Client: The target is a cupin type-2 domain-containing protein from Hoyosella.

Target sequence: MNSHYSAPGDGIALDTFDGIHVVKASAATTGGAYELFEVDVRPGPLVPLHTSPWGATAYVLEGTITFVSETVQHTLTRGASITITPGTPYTWNAAAPGARILAFTTGDGAGSFFADIARLPRDRTMDETMSVMAEIAHRHGVSVGTSPQSAIG

Starting minibinder: RKHTFDEMSEIISEFLREVLGFDDLSEEAIMIAVALIFVYLFMLRFKSRPEALKLMRKQAEFYSEEVREIVESFDEEAFEKFEKFVEKKQ

Backbone model:
Amino acid sequence: MNSHYSAPGDGIALDTFDGIHVVKASAATTGGAYELFEVDVRPGPLVPLHTSPWGATAYVLEGTITFVSETVQHTLTRGASITITPGTPYTWNAAAPGARILAFTTGDGAGSFFADIARLPRDRTMDETMSVMAEIAHRHGVSVGTSPQSAIG
Amino acid sequence: RKHTFDEMSEIISEFLREVLGFDDLSEEAIMIAVALIFVYLFMLRFKSRPEALKLMRKQAEFYSEEVREIVESFDEEAFEKFEKFVEKKQ
């Protein structure tokens, strides 16, 4: 098949705690070139500062996202976008009552990371959950926290 | 140790109010501070305690003065008190 149609609301839904990532274009569909997600972002505080090995662009469909990278903070509303390169430290949150975005990621790694997070049981202790999340982050090349001296500390 | 996120959130909120004395702050400020303490606890899986505290405080810079005040009071001594407080909750 030379094209892939995804109707409104269609796609595997991956609940990653900070939101629900609906897969609109998978790595299998794009030959590993990129992935596309529609994300219902839950309101909350900034996620832990982190880096990812993939590039990403977020495009806001609804609501308000605060995005912070390095020394720069951006407030994103409907129609705004932000793009990060692999390895750039960033954090973000959505203001109440939440946000809806399109997330575009390069390569084939983001969906598998989100899927591993989504499979975490919801009835475990904080320590157990944090330990598994740290292992998943490590396995997927996601770094939590950054050294002031360098990203490769 | 054997607490869920919901139980830990309640324990942390109680610790902030009763041990650190933040008993008349807005509910929003308390909730944000609880979340920042979760960030600190998660960062400890990657960083030393002083570095994790520094990173938590850096994230707090994007919030209100109320939140920053709470986070600044949560130093290494406060964390040691917190660990003992959590152990008494079971």

Consultant: Every structure and outcome here comes from computational prediction, and none has been measured in an experiment.

Client: What does F42L do to the starting binder?

Consultant: Predicted affinity falls sharply. F42, in the binder's second helix, lies against target P48, M130, M133, A134 and V144. Leucine is also hydrophobic, but probably too small to span that patch. The design has no reliable pose, so its contacts are unknown, and the edit is dropped.

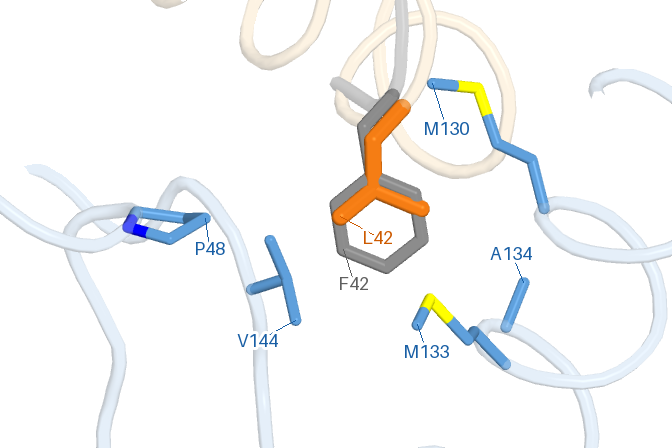
Binder edit F42L near target P48, M130, M133 and V144, with the old side chain gray, the new one orange and target residues blue. Here and below, any dashes link polar atoms that lie close in one sampled model; the text counts only contacts that most of the models share.

Client: What about S9D with R45K?

Consultant: Computed binding goes up, making this the best design so far. Position 9, in the first helix, has no lasting target contact either way. K45, in the second, keeps arginine's salt bridge to target D127 and hydrogen bond to S131, but loses the bond to D127's backbone. These contacts don't explain the gain, and neither edit can be credited alone.

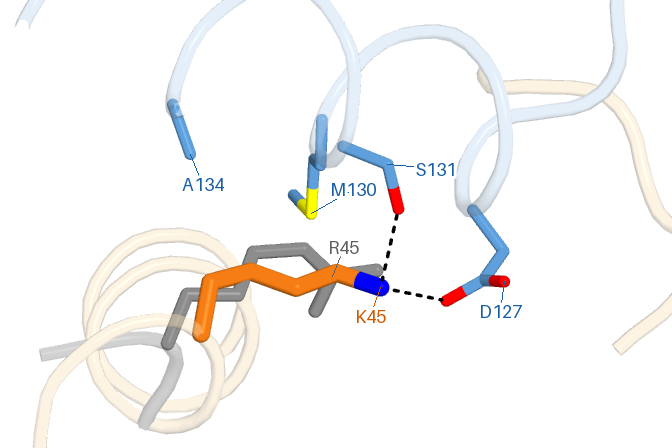
Binder edit R45K with target D127, M130, S131 and A134.

Client: And adding L55F?

Consultant: It gives a poorer predicted binder, so leucine stays. L55, in the third helix, only grazes target G145, whereas phenylalanine rests against P48, L49 and G145. The extra contact brings no benefit, perhaps because the rigid ring fits awkwardly there.

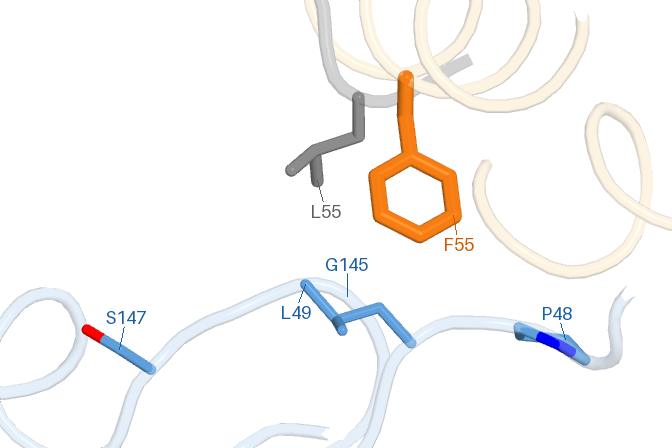
Binder edit L55F with target P48, L49 and G145.

Client: How do H3R, F46W and F62M fare together?

Consultant: They are predicted to weaken binding greatly, and are discarded. Beforehand, binder H3 makes a backbone hydrogen bond with target M126, F46 touches A134 and V144, and F62 touches L46 and V68. Tryptophan might crowd its site and methionine gives up a flat ring, but with no dependable pose the cause stays open.

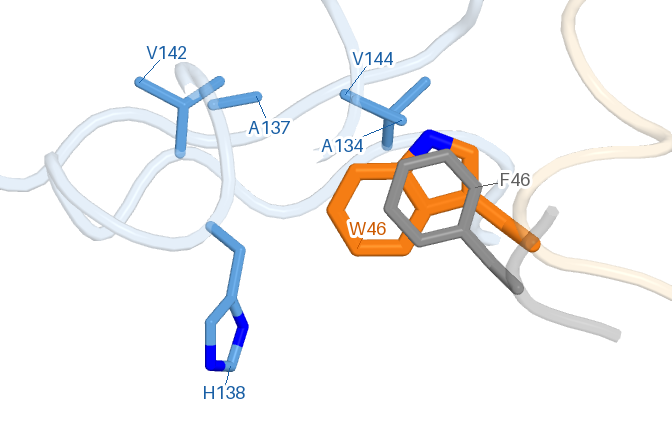
Binder edit F46W with target A134, A137 and V144.

Client: What happens with T4Y and M31F?

Consultant: Computed binding drops steeply, and neither is kept. T4, in the binder's opening loop, just brushes target R124, T125 and M126, while M31, in the second helix, has no consistent target contact. Added rings could disturb docking or the binder's own fold, but the pose is too uncertain to tell.

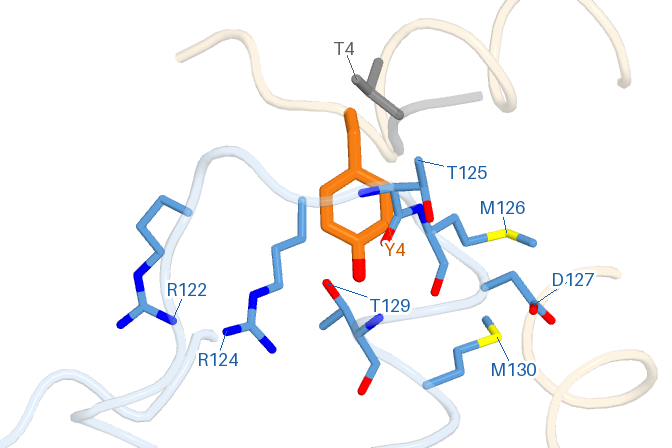
Binder edit T4Y, laid onto the earlier design's pose, with target R124, T125 and M126.

Client: And K58F?

Consultant: Predicted affinity rises, and K58F joins the best design so far. Lysine at this third-helix position has no stable partner on the target, while phenylalanine settles against L49. Binder F42 also picks up contact with target P48, and K47 with G145. Covering a hydrophobic leucine with a ring plausibly helps seat the binder.

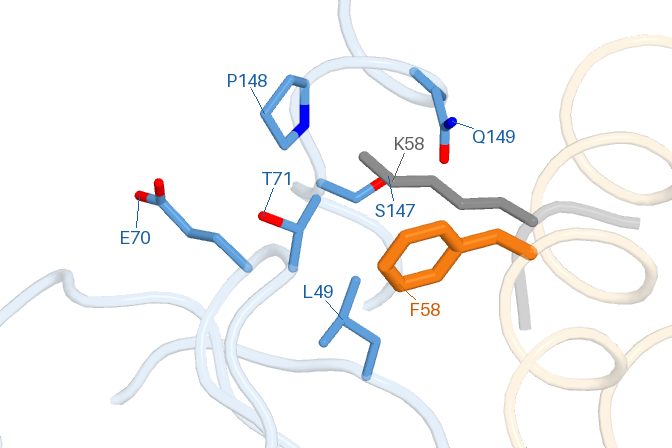
Binder edit K58F with target L49, E70 and P148.

Client: What comes of V39A, F58H and Y63R?

Consultant: The combination is predicted to be very damaging, and is set aside. Binder A39 still touches target P48, but H58 loses L49. Y63, in a binder loop, lies against target L46 and hydrogen-bonds to its backbone; arginine bonds to N93 instead. Binder M31 gains target P43, while K45 and F46 lose some helix contacts. Losing the rings' hold on L46 and L49 is a likely cause, though no edit is isolated.

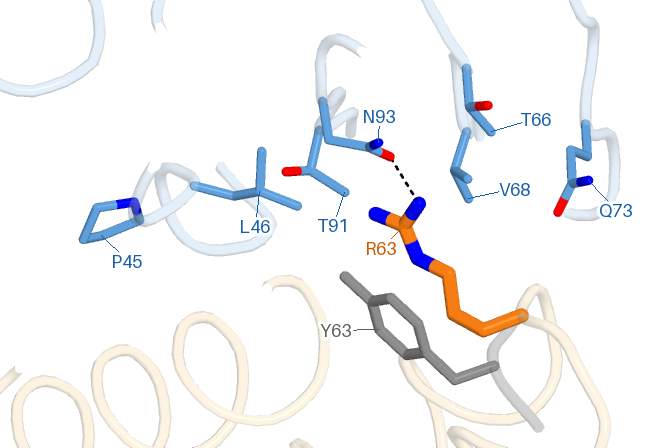
Binder edit Y63R with target P45, L46 and N93.

Client: What about V39I?

Consultant: Computed binding is about unchanged, so valine stays. Both side chains reach from the second helix to target P48. Isoleucine's extra carbon seems to fit without finding anything new.

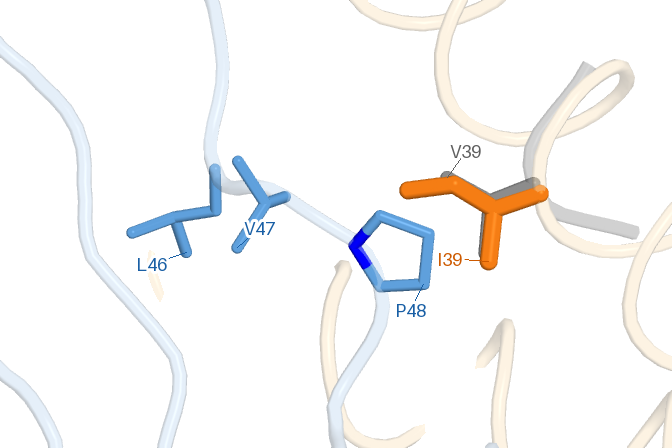
Binder edit V39I with target L46, V47 and P48.

Client: And M8E?

Consultant: Predicted affinity falls, and the edit is left out. M8, in the first helix, leans on target M126. Glutamate still reaches it, but a charged group is probably a poor neighbour for that nonpolar side chain.

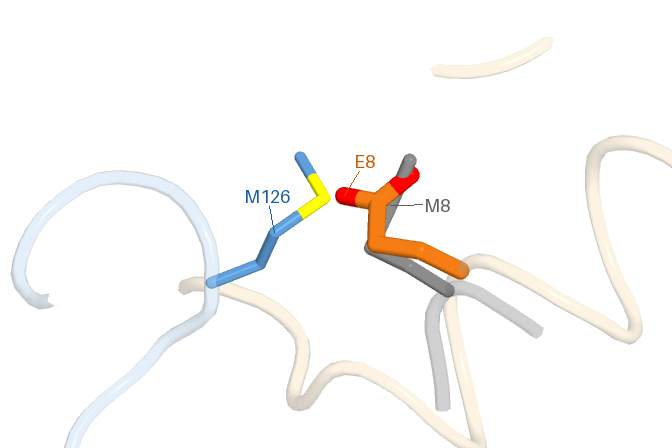
Binder edit M8E with target M126.

Client: How does K45I with Q59L do?

Consultant: It is a much poorer predicted binder, so neither edit carries forward. I45 keeps contact with target M130 and A134 but loses the D127 salt bridge and S131 hydrogen bond. Q59, in the third helix, hydrogen-bonds to the backbone of target V47 and L49; leucine's side chain cannot, and touches L46 and T91 instead. Binder F46 also loses target A137. Hydrophobic contact apparently fails to replace the polar links, though each edit's share is unknown.

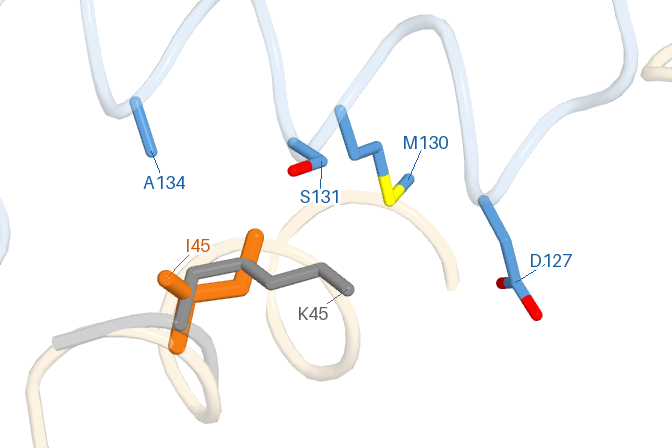
Binder edit K45I with target D127, M130, S131 and A134.

Client: What do F38Y, F42Y and F58H do?

Consultant: Computed binding goes far down, and all are dropped. Y38, in the second helix, keeps target M126 and M130, but Y42 loses P48 and H58 scarcely reaches L49. Binder Q59 gains a bond to target L46's backbone, while F46 loses A137 and K47 loses G145. Each edit puts a more polar ring on a hydrophobic surface, which may be the shared cost.

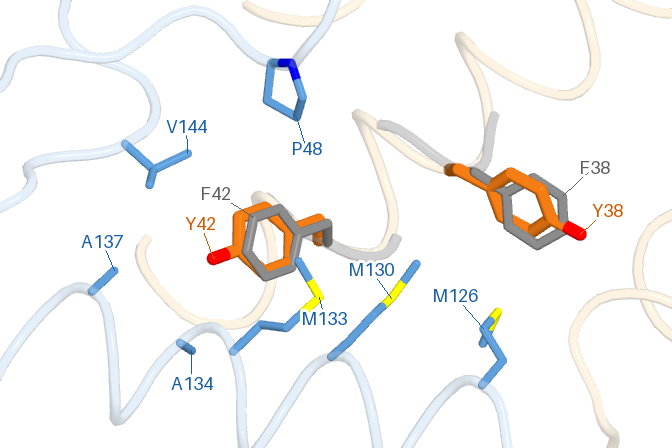
Binder edits F42Y and F38Y with target P48, M126, M130 and M133.

Client: And R1S, H3F and M43Y?

Consultant: They are predicted to strengthen binding, and all enter the best design so far. S1 skims target T125 and D127 as arginine does, and F3 keeps the backbone bond to M126. In the second helix, M43 touches only target G145, whereas tyrosine also covers P48 and V144 and hydrogen-bonds to L49's backbone. Binder Q59 loses its own bond there, and K45 stops resting against target S131. Y43 looks the likeliest contributor, but it is not tested alone.

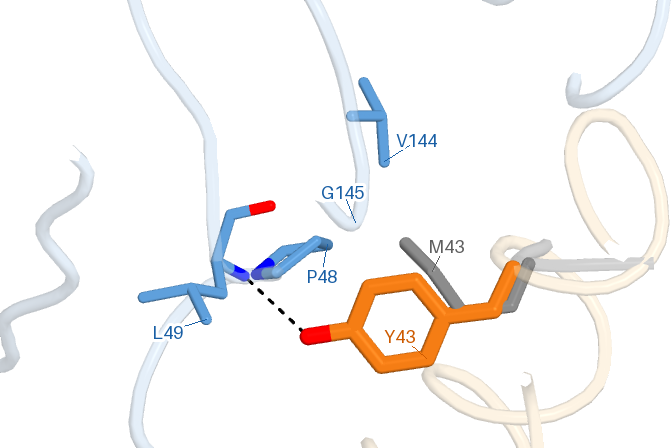
Binder edit M43Y with target P48, L49, V144 and G145.

Client: What about K2Q, K47R and F58Y?

Consultant: Predicted affinity holds roughly level, so they are not adopted. Position 2 remains at the fringe of target T125. In a binder loop, R47 trades lysine's contact with G145 for hydrogen bonds to the backbone of V144 and G145. Y58 stays on target L49 and adds a bond to E70's backbone. The new bonds bring no net gain, possibly because they only replace bonds to water.

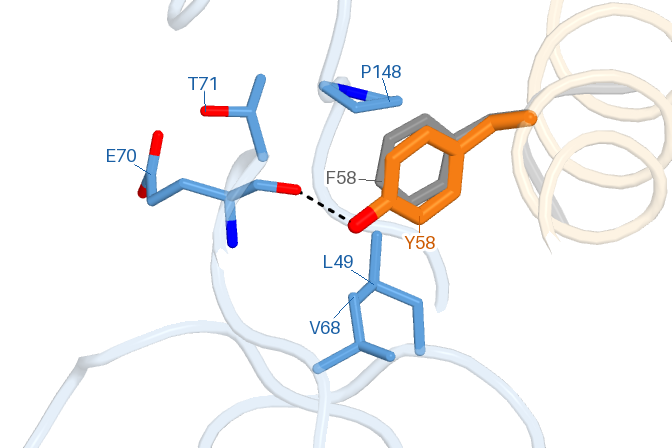
Binder edit F58Y with target L49, V68 and E70.

Client: How about D6E, F46V and F62Y?

Consultant: Together they are predicted to be tolerated, with no clear gain, so the best design so far stands. Position 6 has no regular target contact. V46 keeps target V144 but loses A134 and A137, while binder K45 settles back against S131. Y62, in the third helix, keeps target L46, V68 and Q73. A smaller hydrophobic residue may suffice at 46, unless the other edits compensate.

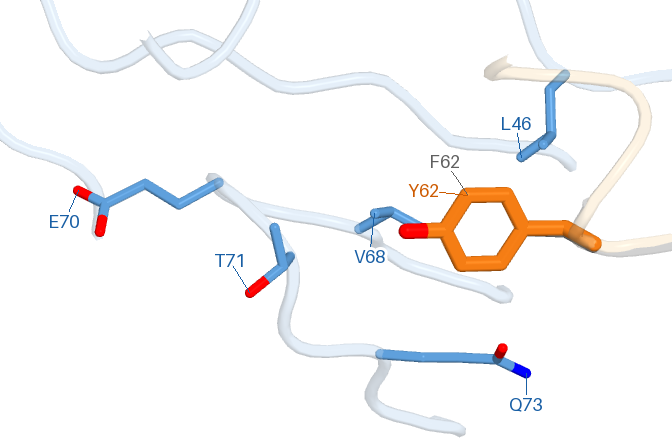
Binder edit F62Y with target L46, V68 and Q73.

Client: And V39T?

Consultant: Computed binding hardly moves, and valine is retained. Threonine has a similar branched shape and still meets target P48, so this spot seems to accept a hydroxyl.

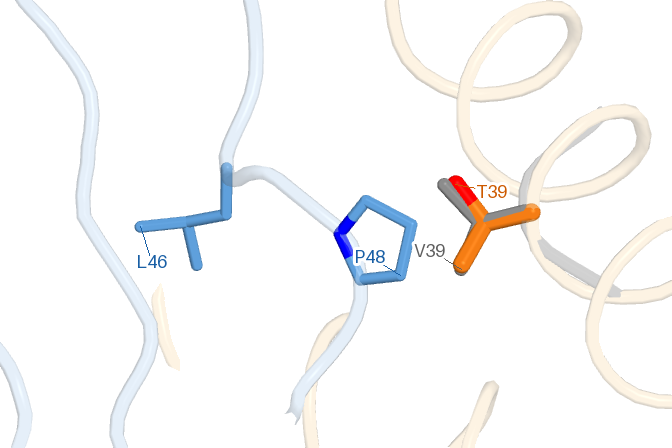
Binder edit V39T with target L46 and P48.

Client: What does F46K do?

Consultant: It is predicted to weaken binding, so phenylalanine stays. F46, in the second helix, covers target A134, A137 and V144; lysine only brushes A134 and H138, although binder K45 again rests on S131. Since valine keeps V144 in a tolerated design, losing that hydrophobic contact or introducing a charge may be the problem.

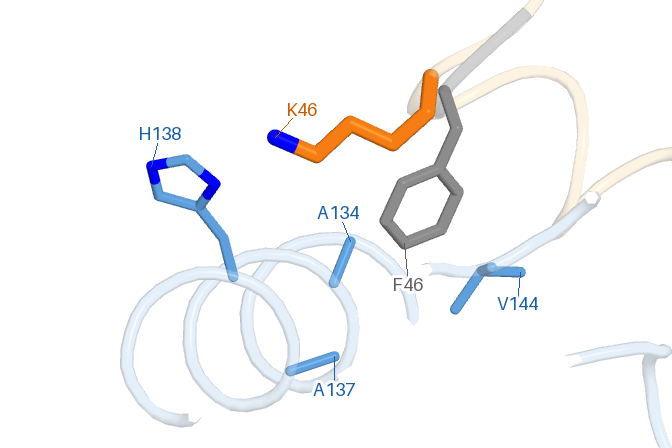
Binder edit F46K with target A134, A137, H138 and V144.

Client: Which design is best overall?

Consultant: The one carrying R1S, H3F, S9D, M43Y, R45K and K58F. It is a far better predicted binder than the start, and its interface is modelled with confidence.

Final sequence: SKFTFDEMDEIISEFLREVLGFDDLSEEAIMIAVALIFVYLFYLKFKSRPEALKLMRFQAEFYSEEVREIVESFDEEAFEKFEKFVEKKQ

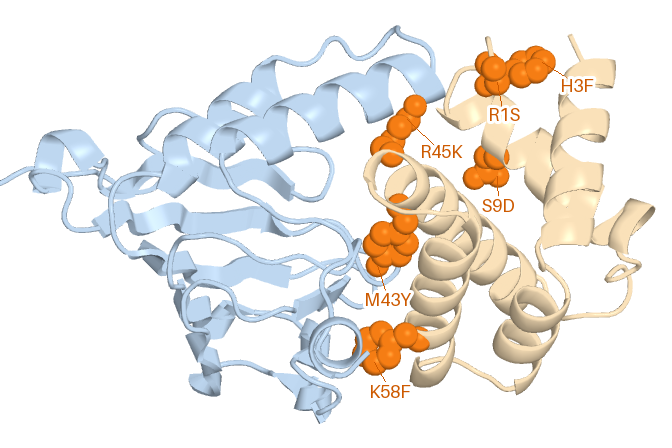
The final complex, with the target pale blue, the binder pale orange and side chains that differ from the start as orange spheres.

Client: So what does this target want from a binder?

Consultant: The predictions favor hydrophobic cover over the target's M126–A137 helix and the loops around P48 and V144. Binder F42 spans these surfaces, with F5, M8, F38 and L41 gathered around target M126 and M130. Position 46 appears to need a nonpolar side chain reaching V144. A ring at 58 covers target L49, while F62 and Y63 hold L46. Position 39 accepts valine, isoleucine or threonine.

The favored designs also keep polar links: a positive residue at binder 45 for target D127, Q59 and Y43 bonding to the backbone of V47 and L49, Y63 to that of L46, and position 3's backbone to M126.

The predictions argue against leucine at binder 42, phenylalanine at 55, glutamate at 8 and lysine at 46. Less certainly, since these edits come in groups, they disfavor histidine at 58, arginine at 63, added rings at 4 and 31, and hydrophobic replacements at 45 and 59. Extra contacts alone do not guarantee better predicted binding.